# Shaping a minibinder against the flavin prenyltransferase UbiX

Our target was the flavin prenyltransferase UbiX: MVRRLIIGISGASGFQYGVKALELLRAQDVETHLVVSKGAEMARASETAYARDEVYALADFVHPIGNIGACIASGTFKTDGMLVAPCSMRTLASVAHGFGDNLLTRAADVVLKERRRLVLMVRETPLNLAHLDNMKRVTEMGGVVFPPVPAMYRKPQTADDIVAHSVAHALSLFGIDTPDSAEWQGMAD

We began with this 65-residue minibinder: SEKEARQRLIRELNEMLDRLDEIDKEAMKAAARGEETEEAKAAYERRHHRKKRLKRELFEALKAQ

Here is the predicted structure of the unmutated complex.
Amino acid sequence: MVRRLIIGISGASGFQYGVKALELLRAQDVETHLVVSKGAEMARASETAYARDEVYALADFVHPIGNIGACIASGTFKTDGMLVAPCSMRTLASVAHGFGDNLLTRAADVVLKERRRLVLMVRETPLNLAHLDNMKRVTEMGGVVFPPVPAMYRKPQTADDIVAHSVAHALSLFGIDTPDSAEWQGMAD
Amino acid sequence: SEKEARQRLIRELNEMLDRLDEIDKEAMKAAARGEETEEAKAAYERRHHRKKRLKRELFEALKAQ
């Protein structure tokens, strides 16, 4: 059976988290379905050197944010779930309250109602009460709130090391083990 | 030349991937409607693995530019 994962990129700082997920998944036997919000496109253009076509080429299928009729908007299209990386506070709020007014939030809503794994790499600091309430609500709904905090115990040498480790860990929650998801091997070697 | 052969390979890989993607677009519509047969699932899986191999080859050809 083909494993399918939906990758959503929303308009929070950290567009490279979504790109890293696509890069790591290319080596896996996983069909990727990408949705990029308008806010994420603006963040890509203003904060990164990634060309849009460069990013889109990493995914198996790209679905425009406005295409509410896409296959990933239907619960009968079987997937293993959805990773939103990064997840903006706007996207978090929409998911927490069932507002599926674009394809990204609709796909997340479908994933939750089908009891599939939804992982939101929420990116905001500091947090206010509304942010915390929305995270609690999504958790009660069965979503996984995954702030991409650095795992300094892995002794990262670059920002990319931090990003890769966080994304690899998030992907492991779908049962997808990548080279960067390996745990401490012990002190031998 | 080696450059011309690489460009031909890139074009051919993209054309094959485009054809496979067109077939899969129709298969995904059927799946979304709950109309996917076991035979269609198996065919989809074979196309998925074929596309993964072609995409690896395409990526390597593009890196060599």

Every structure and outcome you will meet here was computed, and none was measured in an experiment.

Let's get our bearings at the site. The binder laid two helices across a stretch of target strands and loops. From helix 1, D24, M28, A31 and A32 covered a nonpolar patch formed by target F61, C71 and F77. From helix 2, Y44, E45 and H48 gathered around the target's N-terminus and its acidic D29 and E31. Further along, binder K52 and K55 formed salt bridges with target D60, and binder F59 rested on target R26.

In each round, a script made a substitution in the best design so far, which I'll call the incumbent.

## The target's N-terminus and its F77 loop

In the first round, the E45I variant, set against the incumbent, was predicted to be a far weaker binder. The glutamate, on helix 2, had packed against target M1 and V2 and hydrogen-bonded to the M1 backbone. Isoleucine has no side-chain group that could make that bond, which may explain why no reliable binding pose emerged.

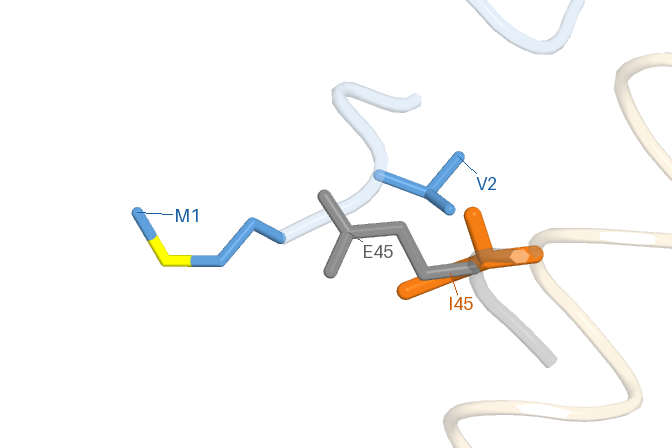
E45I beside target M1 and V2, with the old side chain in gray, the new one in orange and target residues in blue. These views use one predicted model apiece and draw its polar contacts as dashes; some don't hold up in repeat predictions, and the text doesn't count them.

Swapped into the incumbent, A31R severely impaired predicted binding. This helix 1 alanine had rested against target F77, and with arginine the binder could not be placed with any certainty. A long, charged side chain was presumably hard to accommodate where a methyl group had met the ring.

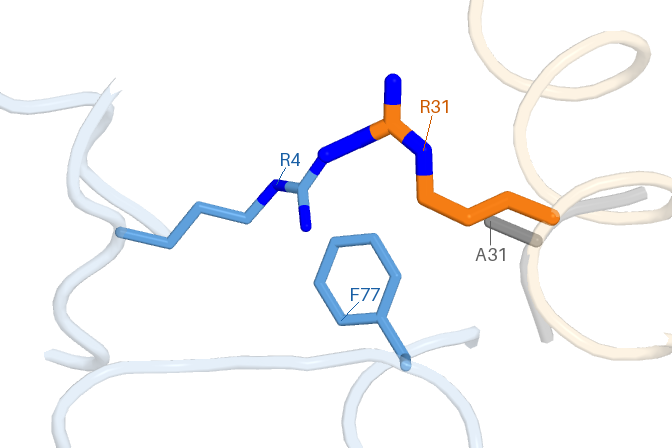
A31R with target R4 and F77.

Now consider H48E, which made modelled binding much worse. From helix 2, the histidine had lain against target V2 and E31 and hydrogen-bonded to target D29. The variant had no convincing pose, plausibly because it brought a negative charge up to those acidic residues.

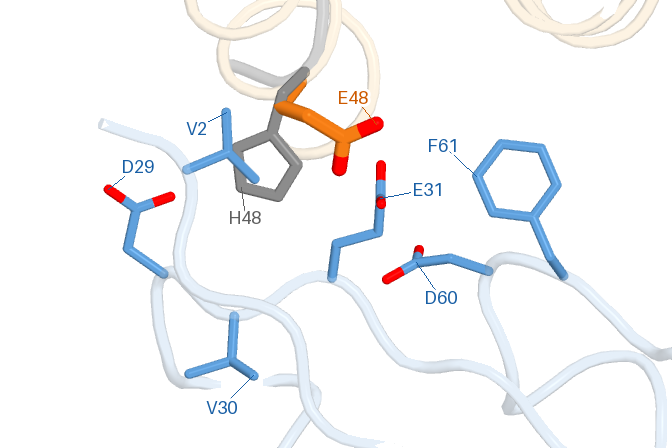
H48E laid onto the incumbent's pose, near target V2, D29, V30 and E31.

So, A31V versus the incumbent: the variant was predicted to bind far more weakly. Valine is nonpolar, like the alanine that had touched target F77, yet it too left the pose uncertain. Taken with the arginine result, that suggests a problem of bulk, though valine is also a poorer helix former.

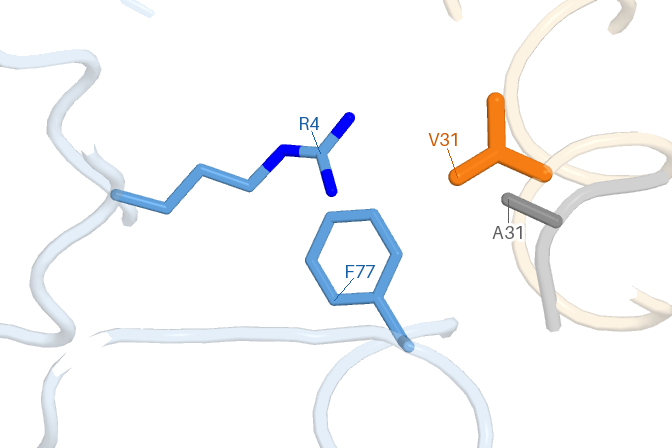
A31V with target R4 and F77.

The R33T variant also came out as a much weaker binder in the predictions. This helix 1 arginine had only grazed target T76, so the contacts don't explain why the binder lost its defined placement. Threonine may have unsettled the end of the helix.

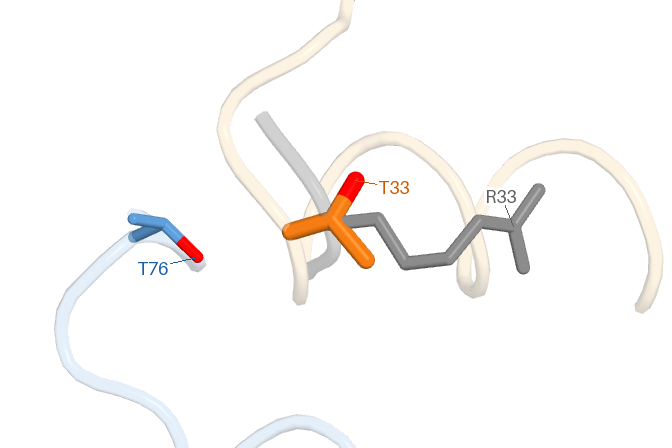
R33T laid onto the incumbent's pose, beside target T76.

Introducing M28K sharply reduced computed binding. The methionine had reached from helix 1 onto target F61, C71 and F77, whereas lysine gave no dependable pose. Both side chains are long and flexible, so I would suspect the cost of burying a charge against that greasy surface.

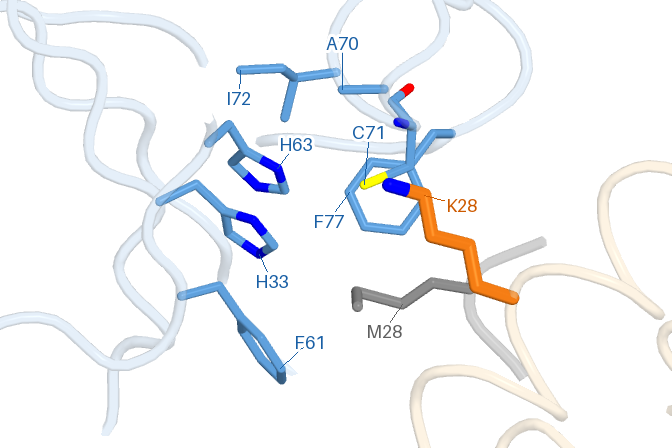
M28K laid onto the incumbent's pose, among target residues including H33, F61, C71 and F77.

Take E45G next, which greatly worsened predicted binding. Glycine removed the side chain that had engaged target M1 and V2, and the pose again became unreliable. Since isoleucine had also fared badly, the glutamate's polar contact may have mattered, and glycine could have loosened the helix besides. The starting design remained the incumbent.

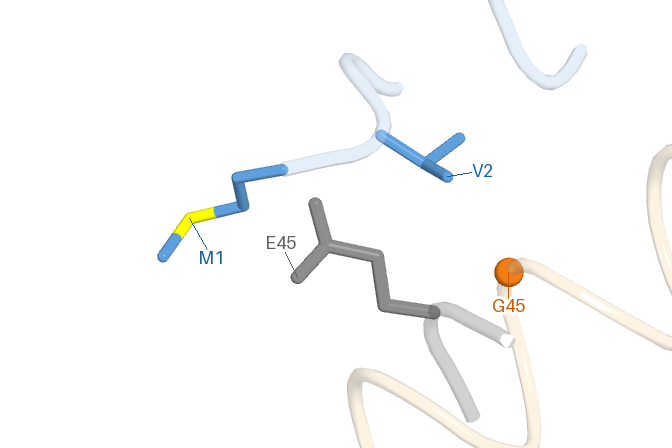
E45G with target M1 and V2.

## Helix 1 around target C71

So, A32E versus the incumbent: the variant was predicted to bind far more tightly, and it took over. The alanine had packed against target C71, with backbone hydrogen bonds to target S74 and T76. The glutamate merely brushed target T76 and F77.

Other contacts moved too. Binder M28 left target C71, and binder A31 left target F77. On helix 2, Y44 traded packing against target R4 for a hydrogen bond to it, while K52 and K55 settled against target D60 and A57, respectively. The glutamate's own contacts don't account for the gain, which may have come from this reseating.

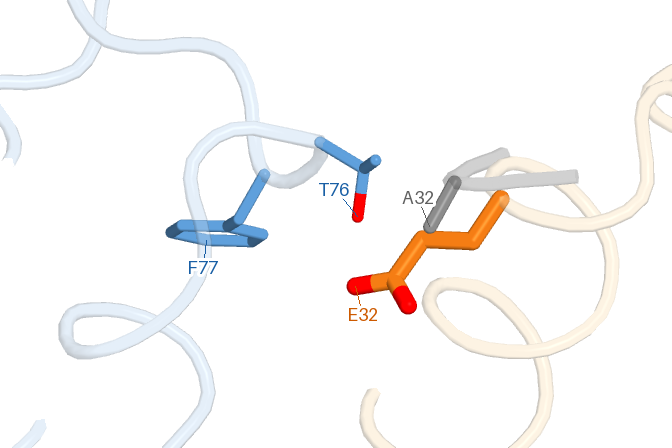
A32E near target T76 and F77, with the old binder laid onto the new pose.

The M28W variant, set against that new incumbent, was a stronger predicted binder and was carried forward. Methionine had by now been touching target F61 and F77. Tryptophan kept both, added target H33 and recovered target C71, although binder D24 ended up near the like-charged target E31. A broad aromatic ring probably covered this patch more fully, without the charge that lysine had brought.

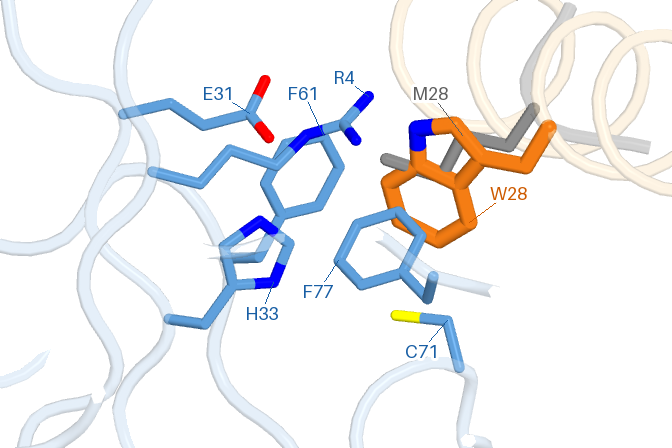
M28W among target residues including H33, F61, C71 and F77.

## Helix 2 along target E54 to F61

Swapped into the incumbent, K63R left modelled binding about the same and was not kept. Lysine had made only a glancing contact with target E54, and arginine packed against it. Both carry a positive charge, and the closer fit apparently added little.

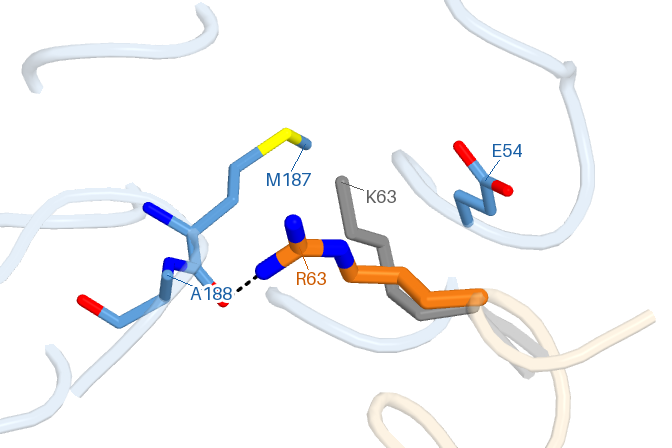
K63R with target E54, M187 and A188.

Consider K51R, which improved predicted binding and joined A32E and M28W in the incumbent. The lysine had scarcely reached target F61, while arginine lay against both target D60 and F61. Its flat, positive guanidinium group plausibly suited an acid next to an aromatic ring.

Meanwhile, binder K55 gained a hydrogen bond to the backbone of target Y56 and packing against target A59. Binder D21 lost contact with target F61, and binder D24 no longer sat close to target E31.

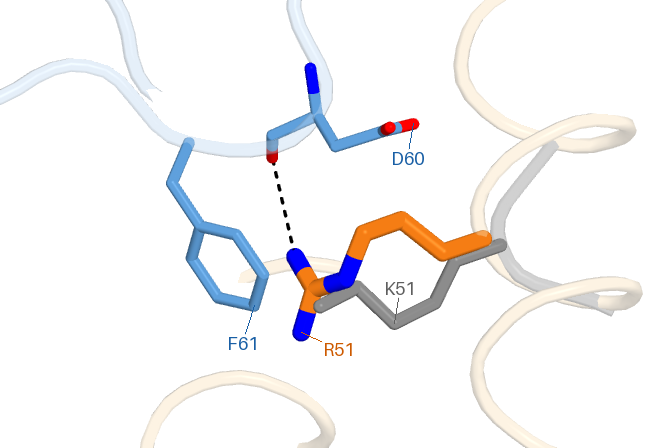
K51R beside target D60 and F61.

So, K55V versus the incumbent: the variant bound far more weakly in the calculation and was discarded. The lysine had hydrogen-bonded to the backbone of target Y56 and A59 and packed against target A57, A59 and D60. Valine held no consistent contact, the pose shifted, and binder E45 came away from target V2. A short, nonpolar side chain probably could not replace lysine's reach or its hydrogen-bonding tip.

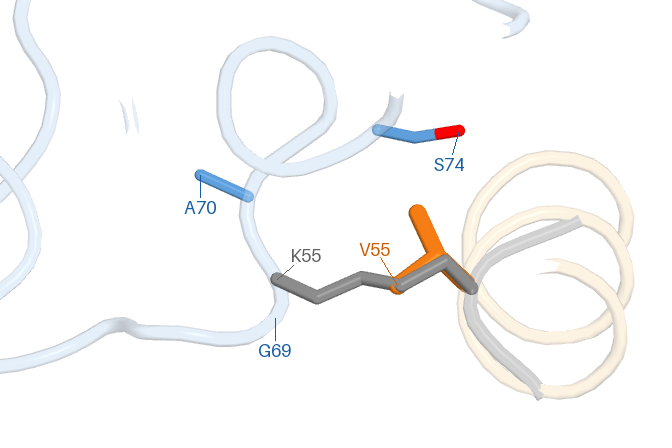
K55V with target G69, A70 and S74, the old binder laid onto the new pose.

The R51Y variant, compared with the incumbent, was predicted to be a much weaker binder and was dropped. Where arginine had spanned target D60 and F61, tyrosine produced no trustworthy pose. Lysine and arginine had both been compatible with this spot, so positive charge near target D60 seemed to count for more than an aromatic partner for target F61.

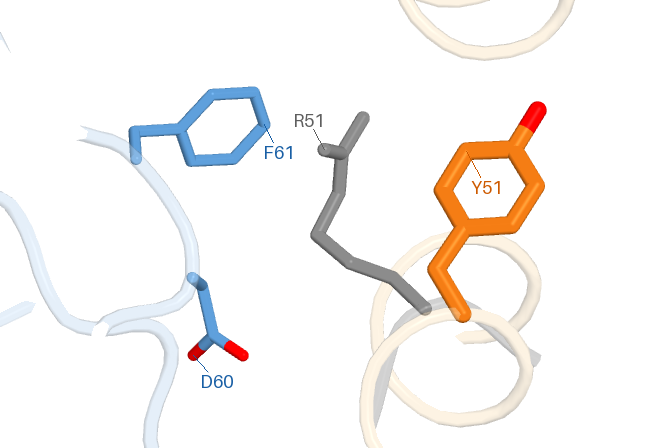
R51Y laid onto the incumbent's pose, beside target D60 and F61.

## The neighbours of target F61 and R26

Placed in the incumbent, D24A did not appreciably alter computed binding, so the aspartate stayed. Either side chain packed from helix 1 against target F61, suggesting that this contact did not need the acid. Binder D21 and E32 picked up packing against target F61 and T76, respectively, with no clear net benefit.

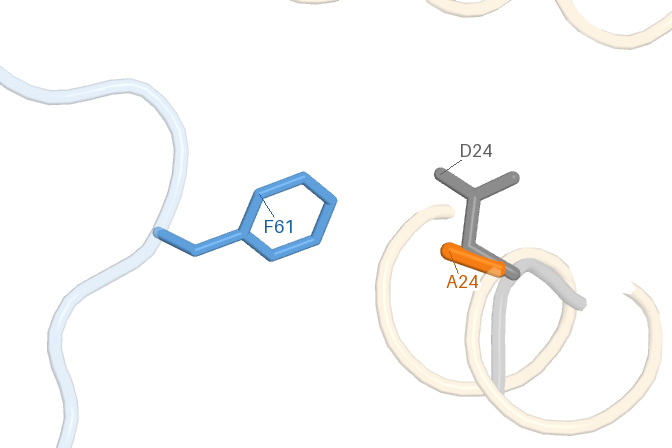
D24A beside target F61.

Consider R56K, which left predicted binding essentially alone and was not adopted. This helix 2 arginine had hydrogen-bonded to the backbone of target R26 while sitting near that residue's positive charge. Lysine only skimmed target R26, and binder E32 gained packing against target T76. Losing the bond and easing the repulsion may have roughly cancelled out.

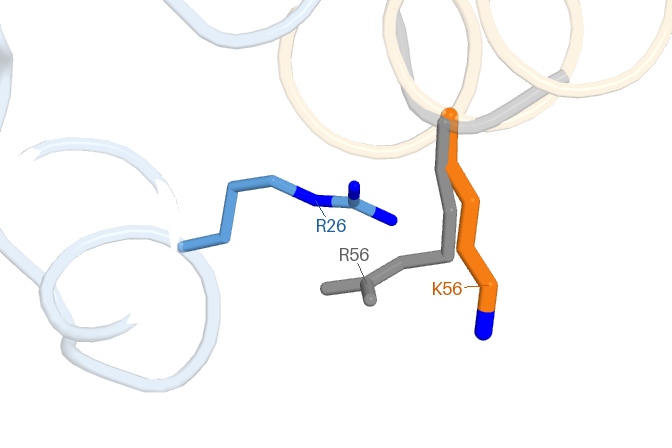
R56K beside target R26.

## The whole interface

The best design overall carried A32E, M28W and K51R. It was predicted to bind far better than the starting design, and its interface was modelled with confidence.

Here is its sequence: SEKEARQRLIRELNEMLDRLDEIDKEAWKAAERGEETEEAKAAYERRHHRRKRLKRELFEALKAQ

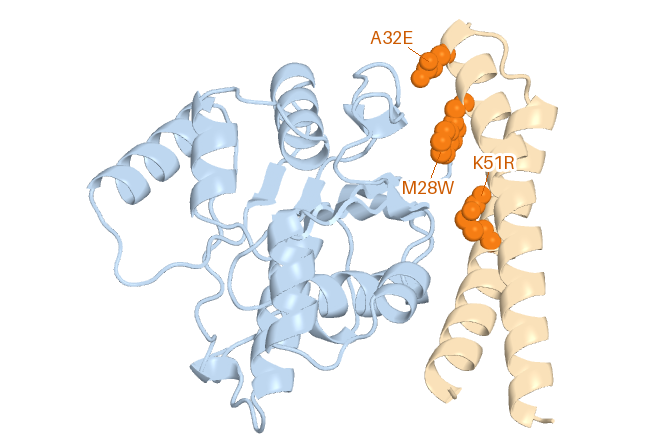
The final complex, with the target in pale blue, the binder in pale orange and the side chains changed by M28W, A32E and K51R as orange spheres.

So what did this target want from a binder? On helix 1, the predictions favored a large, uncharged aromatic at position 28, covering target H33, F61, C71 and F77. They also favored glutamate at 32, perhaps for its effect on how the binder sat.

On helix 2, they favored long, positive side chains around target D60: arginine at 51, and lysine at 55 to reach the nearby target backbone. Histidine at 48 suited the acidic surroundings of target D29 and E31. The final model also had polar contacts from binder Y44, H49 and K52, and packing from binder L58, F59 and L62 along the target helix spanning D53 to L58, though none of those binder positions was varied. Binder positions 24, 56 and 63 each tolerated the substitution tried.

The predictions argued against lysine at binder position 28, an acid at 48, and trading the positive charge at 51 or 55 for tyrosine or valine, respectively. In the starting design, they also favored keeping A31 small and leaving R33 and E45 in place. Overall, they favored broad nonpolar cover for the target's aromatic patch, with positive, hydrogen-bonding side chains along the acidic loop beside it.